The target was the polymerase beta nucleotidyltransferase domain-containing protein from Aquificota.

Target sequence: MHNNPKCYLKMKKIKTLSYKDDKIGKLIEKIIDIFKESINIPFRVYIFGSFATGKATYFSDIDIALETKETLNEKDIIKLRKKLNDIPTLRKIDFIYLNKASTNIRETVKEEGVLIYEFGKQIDRI

Starting nanobody sequence: EVQLVESGGGLVQAGGSLRLSCVASGITISTDTMAWYRQPPGNERDWVATISVIGTSAADSVKGRFTVSRDNAKNTLYLQMNSLEPEDTATYYCWDGKYDIWGQGTLVTVSS

Co-folded model of the target and the binder:
């Protein structure tokens, strides 16, 4: 049994993603792992853009938005961007930090975005 | 079987101290991001403190009073709670972020 508890099994469902390539799923898992390793306060991760709206093609960028409980300092944000840019992939990852994003960008993520991970999720039921 | 079990809760007077334990089985927690949460009576579960490989953090309401730590030899996460206030009354939960699993919780009651 090839069980990966990271992106698809323990996270919010990614029901609206238009591209079911196994390589995209693994890339998303790697992105989430980087956040989990780098951030020790509650945070949420969204996919937005073409992957969230069902219009992704083979060459589409992956649009990722991060929201943290408290705003990270700029040096930590820069380190995160570098870690994402260092992922060995040909696909461009567009990273938006929502805590400092413009109103228009925040509205776009709210309209299109799919929550794919939430650190510190409250347990609904036991 | 992967399991987290909290213990150490109880009744304590305001100003007192307690140490909570969360013993993990079925996994090794030494490098996992882990957190304590609490659920006050009639309220939603709130984040308390996190430990990870990059360090620790705590919510503003408990900063300076609560300290999260772990003992890798015992596969156990701790929450040291000092200067307890009645507002700290809650069920405290242990969470492992790698596996997204929760313990059953341990009740802390702080009397005035």
């Amino acid at each position: 049994m090839h069980n990966n508890p990271k992106c698809y099994l323990k996270m919010k469902k990614i029901k609206t993603l238009s591209y079911k390539d196994d390589k995209i799923g693994k890339l998303i898992e790697k992105i989430i792992d980087i956040f989990k390793e780098s951030i020790n306060i509650p945070f949420r991760v969204y996919i937005f853009g073409s992957f969230a709206t069902g219009k992704a093609t083979y060459f589409s960028d992956i649009d990722i938005a991060l929201e943290t409980k408290e705003t990270l300092n700029e040096k930590d944000i820069i380190k995160l961007r570098k870690k994402l840019n260092d992922i060995p992939t040909l696909r461009k990852i567009d990273f938006i930090y929502l805590n400092k994003a413009s109103t228009n960008i925040r509205e776009t993520v709210k309209e299109e975005g799919v929550l794919i991970y939430e650190f510190g999720k409250q347990i609904d039921r036991i | 079987e992967v399991q987290l079990v909290e213990s150490g809760g109880g009744l304590v007077q305001a100003g007192g101290s307690l140490r909570l334990s969360c013993v993990a089985s079925g996994i090794t927690i030494s490098t996992d991001t882990m957190a304590w949460y609490r659920q006050p009576p009639g309220n939603e579960r709130d984040w308390v403190a996190t430990i990870s490989v990059i360090g620790t953090s705590a919510a503003d309401s408990v900063k300076g009073r609560f300290t999260v730590s772990r003992d890798n030899a015992k596969n156990t996460l701790y929450l040291q709670m000092n200067s307890l206030e009645p507002e700290d009354t809650a069920t405290y939960y242990c969470w492992d972020g790698k596996y997204d699993i929760w313990g059953q919780g341990t009740l802390v009651t702080v009397s005035s």

Nothing here was measured: every structure and every effect on binding was a computed prediction.

The S52G/V53L variant (numbered sequentially along the chain) was predicted to bind far worse than its parent, the starting design. In the binder's CDR2 loop, Ser52 had only grazed target Asn40, and Val53 target Glu37. After the mutations, no reliable binding pose emerged. Such light contacts did not explain the loss, although glycine may have loosened the loop. The parent was kept.

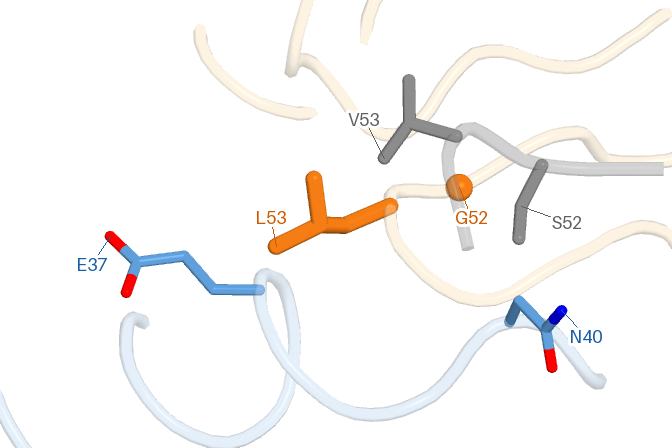
S52G and V53L near target Glu37 and Asn40, with old side chains gray, new ones orange and target residues blue. Dashes in these pictures mark polar contacts in a single prediction; only those that persist from model to model count as bonds in the text.

Once G55N and K98E were in the sequence, predicted affinity was far lower. Binder Gly55 had brushed target Asn40, and Lys98, in CDR3, had brushed target Lys36. A glutamate near a lysine might seem attractive, yet this variant could not be placed on the target with confidence, and it was dropped.

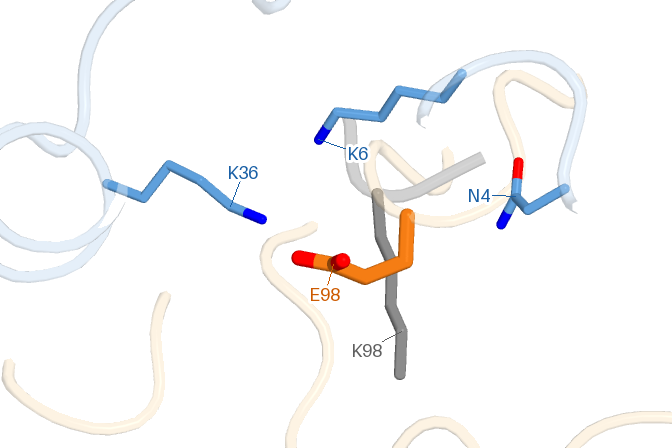
K98E with target Asn4, Lys6 and Lys36.

Carrying T56Q and W95E, the binder was expected to attach far less firmly. Its Thr56 had hardly met target Asn40, but Trp95 had rested against target Phe119 and Gly120. Putting a charge where an aromatic ring had covered a nonpolar surface plausibly contributed to the loss of a clear pose. Neither mutation was kept.

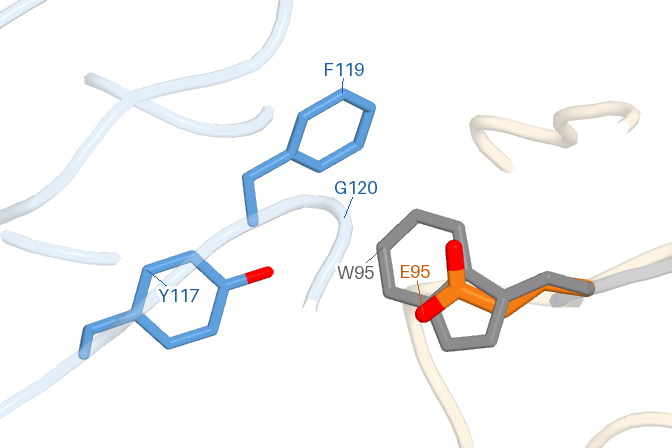
W95E laid onto the parent's pose, beside target Tyr117, Phe119 and Gly120.

The S57A/W95M variant was predicted to bind better, and it became the parent. Binder Ser57 had hydrogen-bonded to the backbone of target Asn40, whereas Ala57 packed against that residue. Met95, flexible and still nonpolar, kept the contact with target Phe119 but gave up Gly120. The pose shifted, and binder Lys98 gained a backbone hydrogen bond to target Lys36, while binder Asp100 gained a salt bridge to Lys36 and a hydrogen bond to target Tyr117. The benefit may therefore have come through residues that were never mutated.

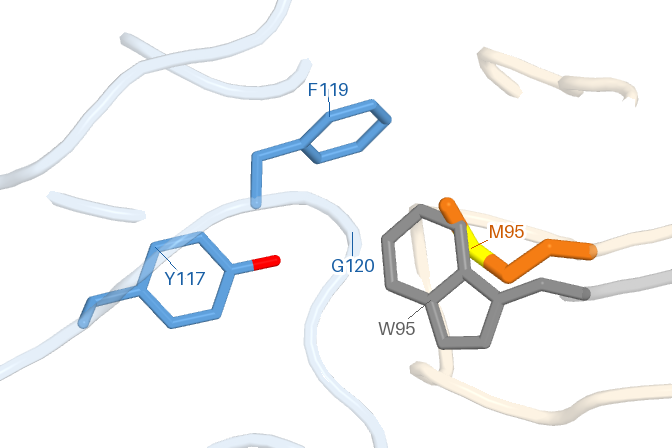
W95M with target Tyr117, Phe119 and Gly120.

With G97E, K98E and I101R in place, computed affinity fell steeply. Binder Gly97 and Lys98 had both made backbone hydrogen bonds to target Lys36, while Ile101 had skimmed the target's N-terminal residues. No dependable pose remained, perhaps because two adjacent acids disturbed the shape of CDR3. The parent stayed.

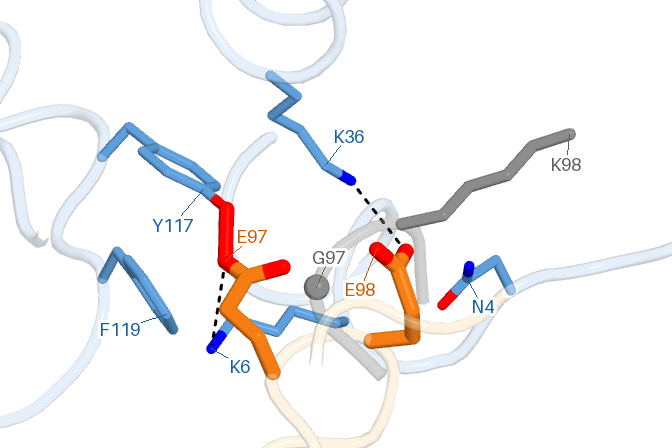
G97E and K98E near target Lys36, Tyr117 and Phe119.

Bearing G55Y, A57Y and G97T, the binder was predicted to hold on far less firmly. Its Gly55 and Ala57 had lain against target Asn40, the former only lightly, and Gly97 had bonded to target Lys36. Three very small residues grew at once, so crowding was a reasonable explanation for the lack of a convincing pose. All three mutations were discarded.

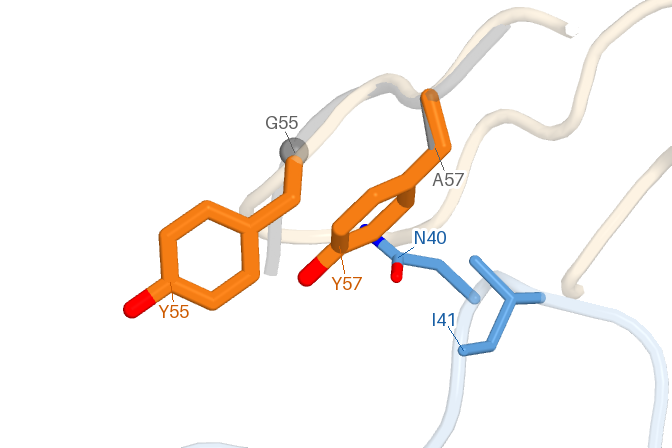
G55Y and A57Y laid onto the parent's pose, beside target Asn40 and Ile41.

The T50A/D100F variant bound far worse in the prediction and was set aside. Binder Thr50 had packed against target Asn40 and hydrogen-bonded to its backbone, while Asp100 had engaged target Lys36 and Tyr117. Neither new side chain could form such polar bonds. Two separate anchors were probably weakened together, and the binder found no settled position.

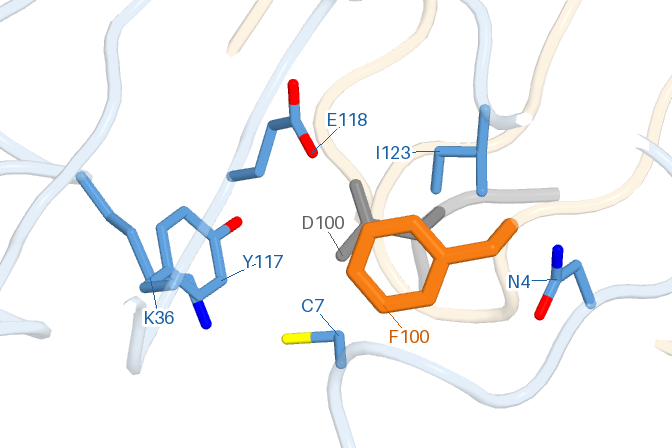
D100F near target Lys36, Tyr117 and Glu118.

Once I54H, T56Y and I101H were introduced, expected affinity was much lower. Binder Ile54 had packed against target Asn40, with Thr56 at that residue's fringe and Ile101 just reaching the target's N-terminus. The new rings may have fitted poorly around Asn40, but without a trustworthy pose the cause stayed open. The parent was unchanged.

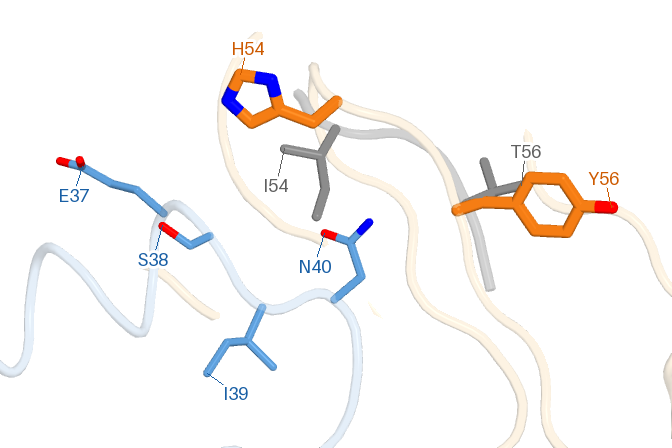
I54H and T56Y with target Glu37, Ser38, Ile39 and Asn40.

Carrying T56Q and A57W, the modelled binder attached far less firmly. Its Thr56 had made only glancing contact with target Asn40, but Ala57 had sat directly against it. A site suited to a methyl group may have lacked room for tryptophan, although T56Q could also have contributed. The variant had no clear pose and was dropped.

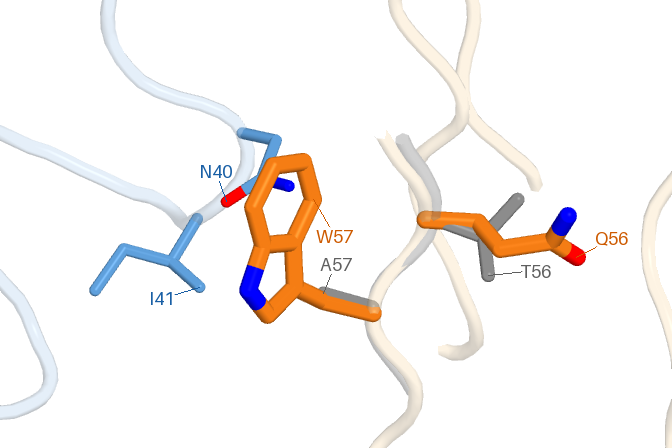
T56Q and A57W laid onto the parent's pose, beside target Asn40 and Ile41.

The I54V/Y99M variant was predicted to bind about as well as the parent, which was retained. Shortening binder Ile54 to valine reduced its packing against target Asn40 to a light touch on Ser38 and Asn40. Binder Tyr99 had grazed target Pro5, and Met99 made no lasting contact. Neither original side chain appeared essential.

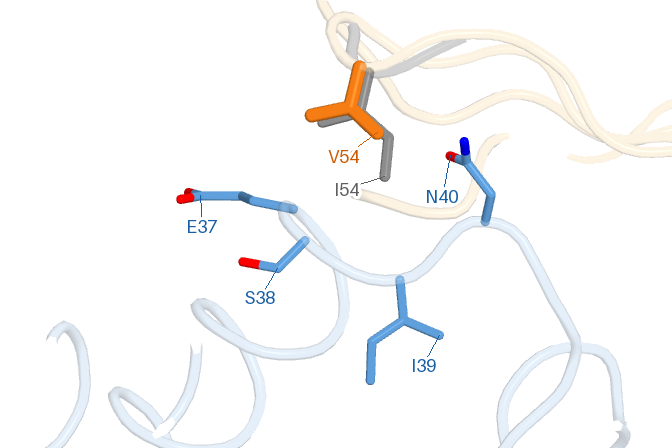
I54V with target Glu37, Ser38, Ile39 and Asn40.

With A57K and K98D in the sequence, predicted affinity dropped sharply. A long, charged side chain replaced binder Ala57 against target Asn40, and an acid replaced Lys98, which had made a backbone hydrogen bond to target Lys36. As in the earlier variants with an acid at 98, no credible pose was found, though each had carried other mutations too. The parent remained.

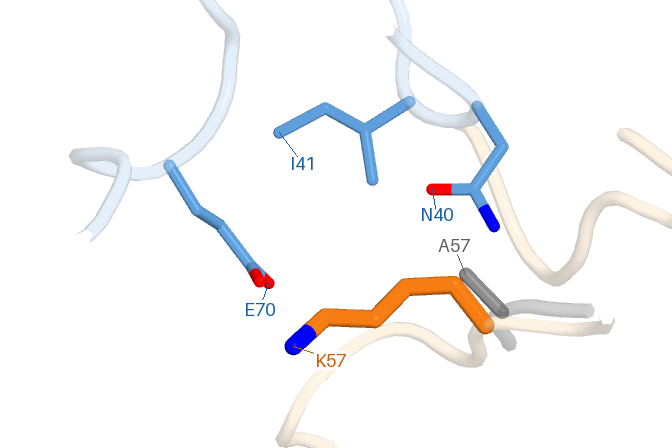
A57K with target Asn40, Ile41 and Glu70.

Carrying I54S, G97N and K98N, the binder was expected to attach less firmly. Its Ser54 hydrogen-bonded to target Asn40, where isoleucine had packed. Binder Asn97 bonded to target Tyr117 and leaned on Phe119, while Asn98 merely brushed target Asn4. However, the pose shifted, and binder positions 33, 97, 98 and 100 all lost their bonds to target Lys36, with Asp100 also releasing Tyr117. The new contacts apparently did not repay those losses, and the variant was discarded.

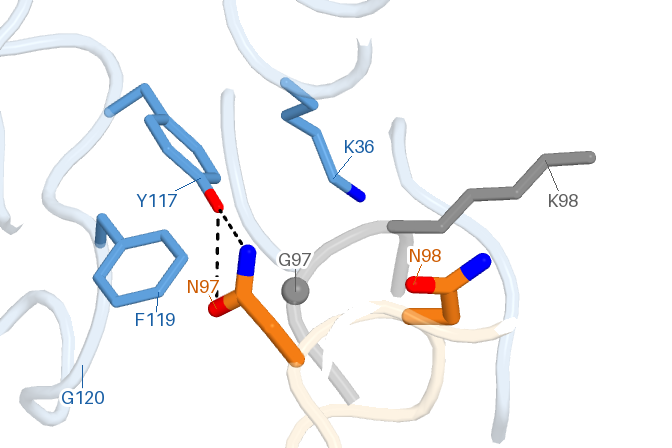
G97N and K98N with target Lys36, Tyr117, Phe119 and Gly120.

The G55Y/D100N variant was computed to bind far worse and was not kept. Binder Asp100 had paired with target Lys36 and bonded to Tyr117, and asparagine lacked the charge for that salt bridge. Binder Gly55 had scarcely touched target Asn40, but glycine permits backbone turns that other residues resist. Either mutation could have accounted for the absence of a reliable pose.

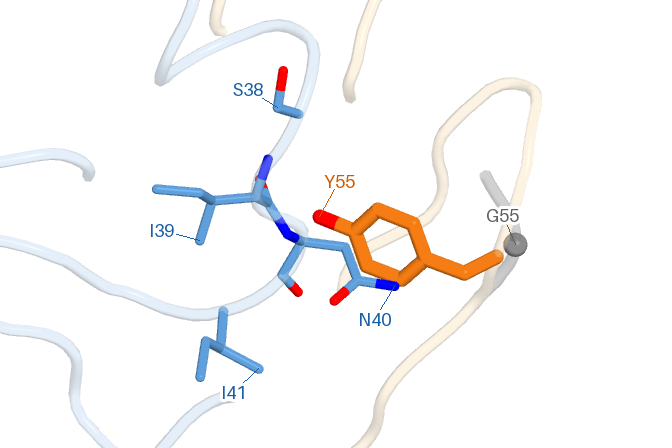
G55Y laid onto the parent's pose, beside target Ser38, Ile39, Asn40 and Ile41.

Once A57H and Y99Q were in the sequence, predicted affinity was essentially unchanged, so the parent stayed. In a shifted pose, binder His57 exchanged alanine's contact with target Asn40 for packing against Ile41 and a hydrogen bond to Glu70. Binder Gln99 lost the faint contact with target Pro5. Position 57 could thus accept a larger residue, perhaps provided that it found partners of its own.

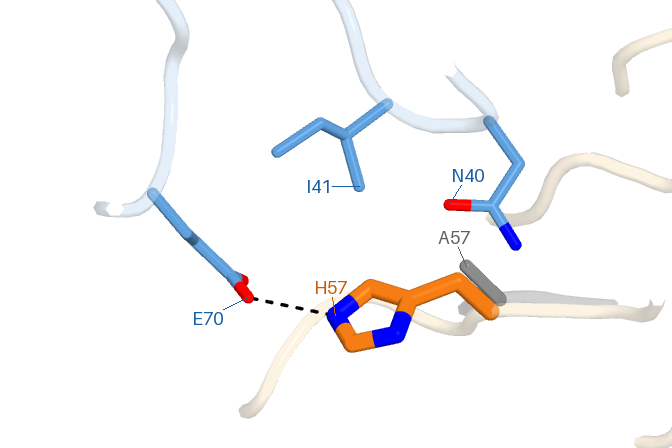
A57H with target Asn40, Ile41 and Glu70.

Carrying Y99F and D100I, the binder was predicted to attach more firmly, and this variant became the parent. Its Ile100 gave up aspartate's bonds to target Lys36 and Tyr117 and lay along target Gly120, Lys121 and Gln122. Binder Phe99 made no steady contact, where tyrosine had grazed target Pro5.

As the pose moved, binder Ala35 met target Phe119, binder Ile54 met target Ser38, and binder Asp46 formed a salt bridge with target Lys69. The binder's Thr33 and Gly97 lost their hydrogen bonds to Lys36, and its Tyr37 left Gly120. The new arrangement seemed to outweigh the lost bonds, with Ile100 the likelier cause, although it was not tested alone.

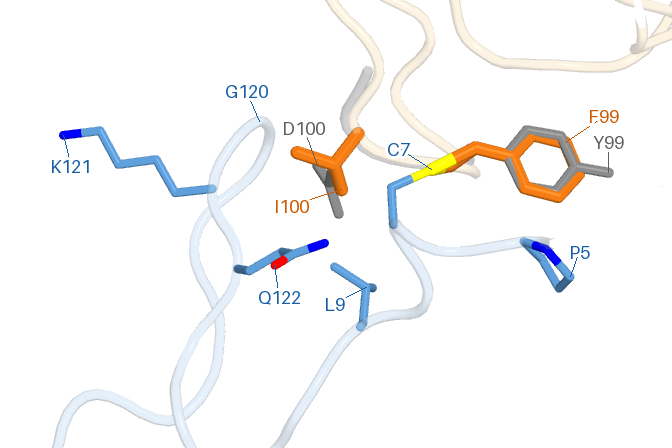
Y99F and D100I near target Pro5, Gly120, Lys121 and Gln122, with the old binder laid onto the new pose.

The M95W/I100D variant, which restored two starting residues, was predicted to bind worse. Binder Met95 had by now covered both target Phe119 and Gly120, whereas Trp95 reached only Phe119. Binder Asp100 lost isoleucine's packing without recovering its earlier salt bridge, and the shifted pose pulled binder Ala35 off Phe119. Reduced packing probably explained the decline, and the parent was kept.

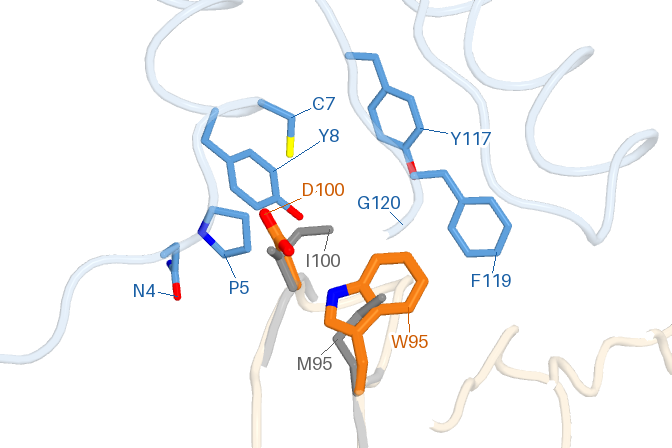
M95W and I100D near target Tyr117, Phe119 and Gly120, with the old binder laid onto the new pose.

Once M95W, G97Q and I100S were in the sequence, predicted affinity was higher, and all three were carried forward. Binder Gly97 had only skimmed target Phe119, but Gln97 packed against target Lys36 and hydrogen-bonded to both its backbone and target Tyr117. Binder Trp95 covered Phe119 and Gly120 as methionine had, while Ser100 gave up isoleucine's contacts. The pose shifted, bringing binder Tyr37 and Trp102 onto Gly120 and separating binder Asp46, Ile54 and Asp60 from target Lys69, Ser38 and Glu70, respectively.

The preceding variant had also carried Trp95, so the difference between the two lay at positions 97 and 100. Glutamine's long, neutral side chain, bridging two segments of the target, offered the most plausible explanation.

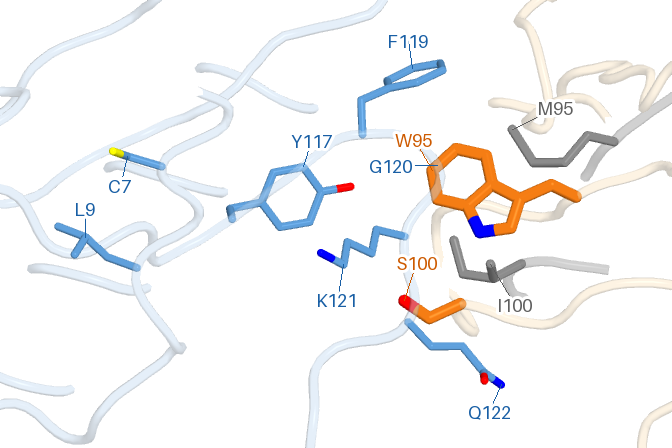
M95W and I100S near target Phe119, Gly120, Lys121 and Gln122.

Bearing T50F, I54T and Q97E, the binder was expected to attach far less firmly. Its Thr50 and Ile54 had both packed against target Asn40, and phenylalanine added bulk while removing the hydroxyl suited to bonding with that backbone. Binder Gln97 had linked target Lys36 and Tyr117, and glutamate, though similar in shape, lacked its hydrogen-bond donor. Either loss might have left the binder without a clear pose, and the parent stood.

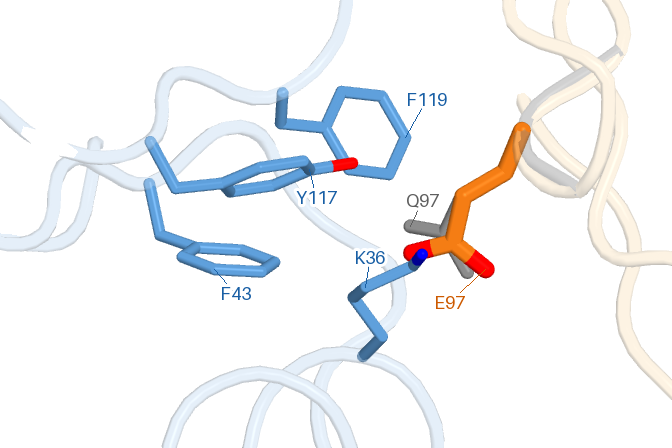
Q97E laid onto the parent's pose, beside target Lys36, Phe43, Tyr117 and Phe119.

The best design overall was that last parent, which differed from the start by S57A, G97Q, Y99F and D100S. It was predicted to bind far better than the starting nanobody, with moderate confidence in the modelled interface.

Final sequence: EVQLVESGGGLVQAGGSLRLSCVASGITISTDTMAWYRQPPGNERDWVATISVIGTAAADSVKGRFTVSRDNAKNTLYLQMNSLEPEDTATYYCWDQKFSIWGQGTLVTVSS

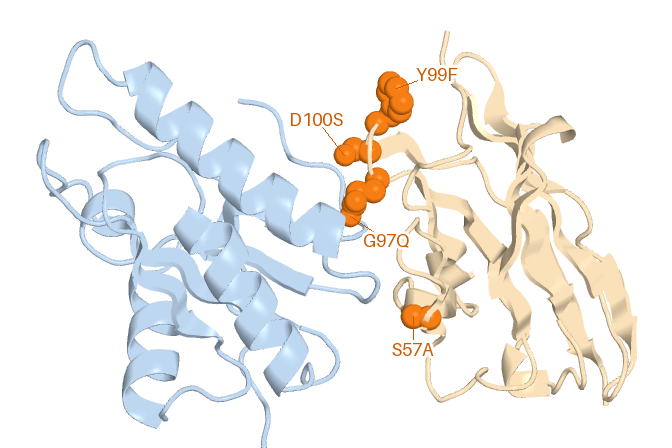
The whole final complex, with the target pale blue, the binder pale orange and the side chains that differ from the start as orange spheres.

Taken together, the predictions favored a largely nonpolar, aromatic surface around target Phe119 and Gly120, supplied by binder Thr33, Ala35, Tyr37, Trp102 and either tryptophan or methionine at 95. The binder's framework also contributed Trp47, against target Ile41, Pro42 and Lys69. At target Asn40, the favored designs kept a small hydrogen-bonding threonine at binder position 50, an aliphatic residue at 54 and alanine at 57, where histidine was also tolerated. Target Lys36 and Tyr117 were best served by a neutral glutamine at binder position 97. Position 99 was permissive, and the preference at 100 depended on context, with isoleucine favored alongside Met95 and serine sufficient alongside Trp95 and Gln97.

The predictions disfavored variants with acids at binder positions 95, 97 or 98, replacements of Thr50, Gly55 or Thr56, or tyrosine, tryptophan or lysine at 57, as well as the S52G/V53L pair. Because those mutations always came in combination, each was a reason for caution, and none was shown to be harmful by itself.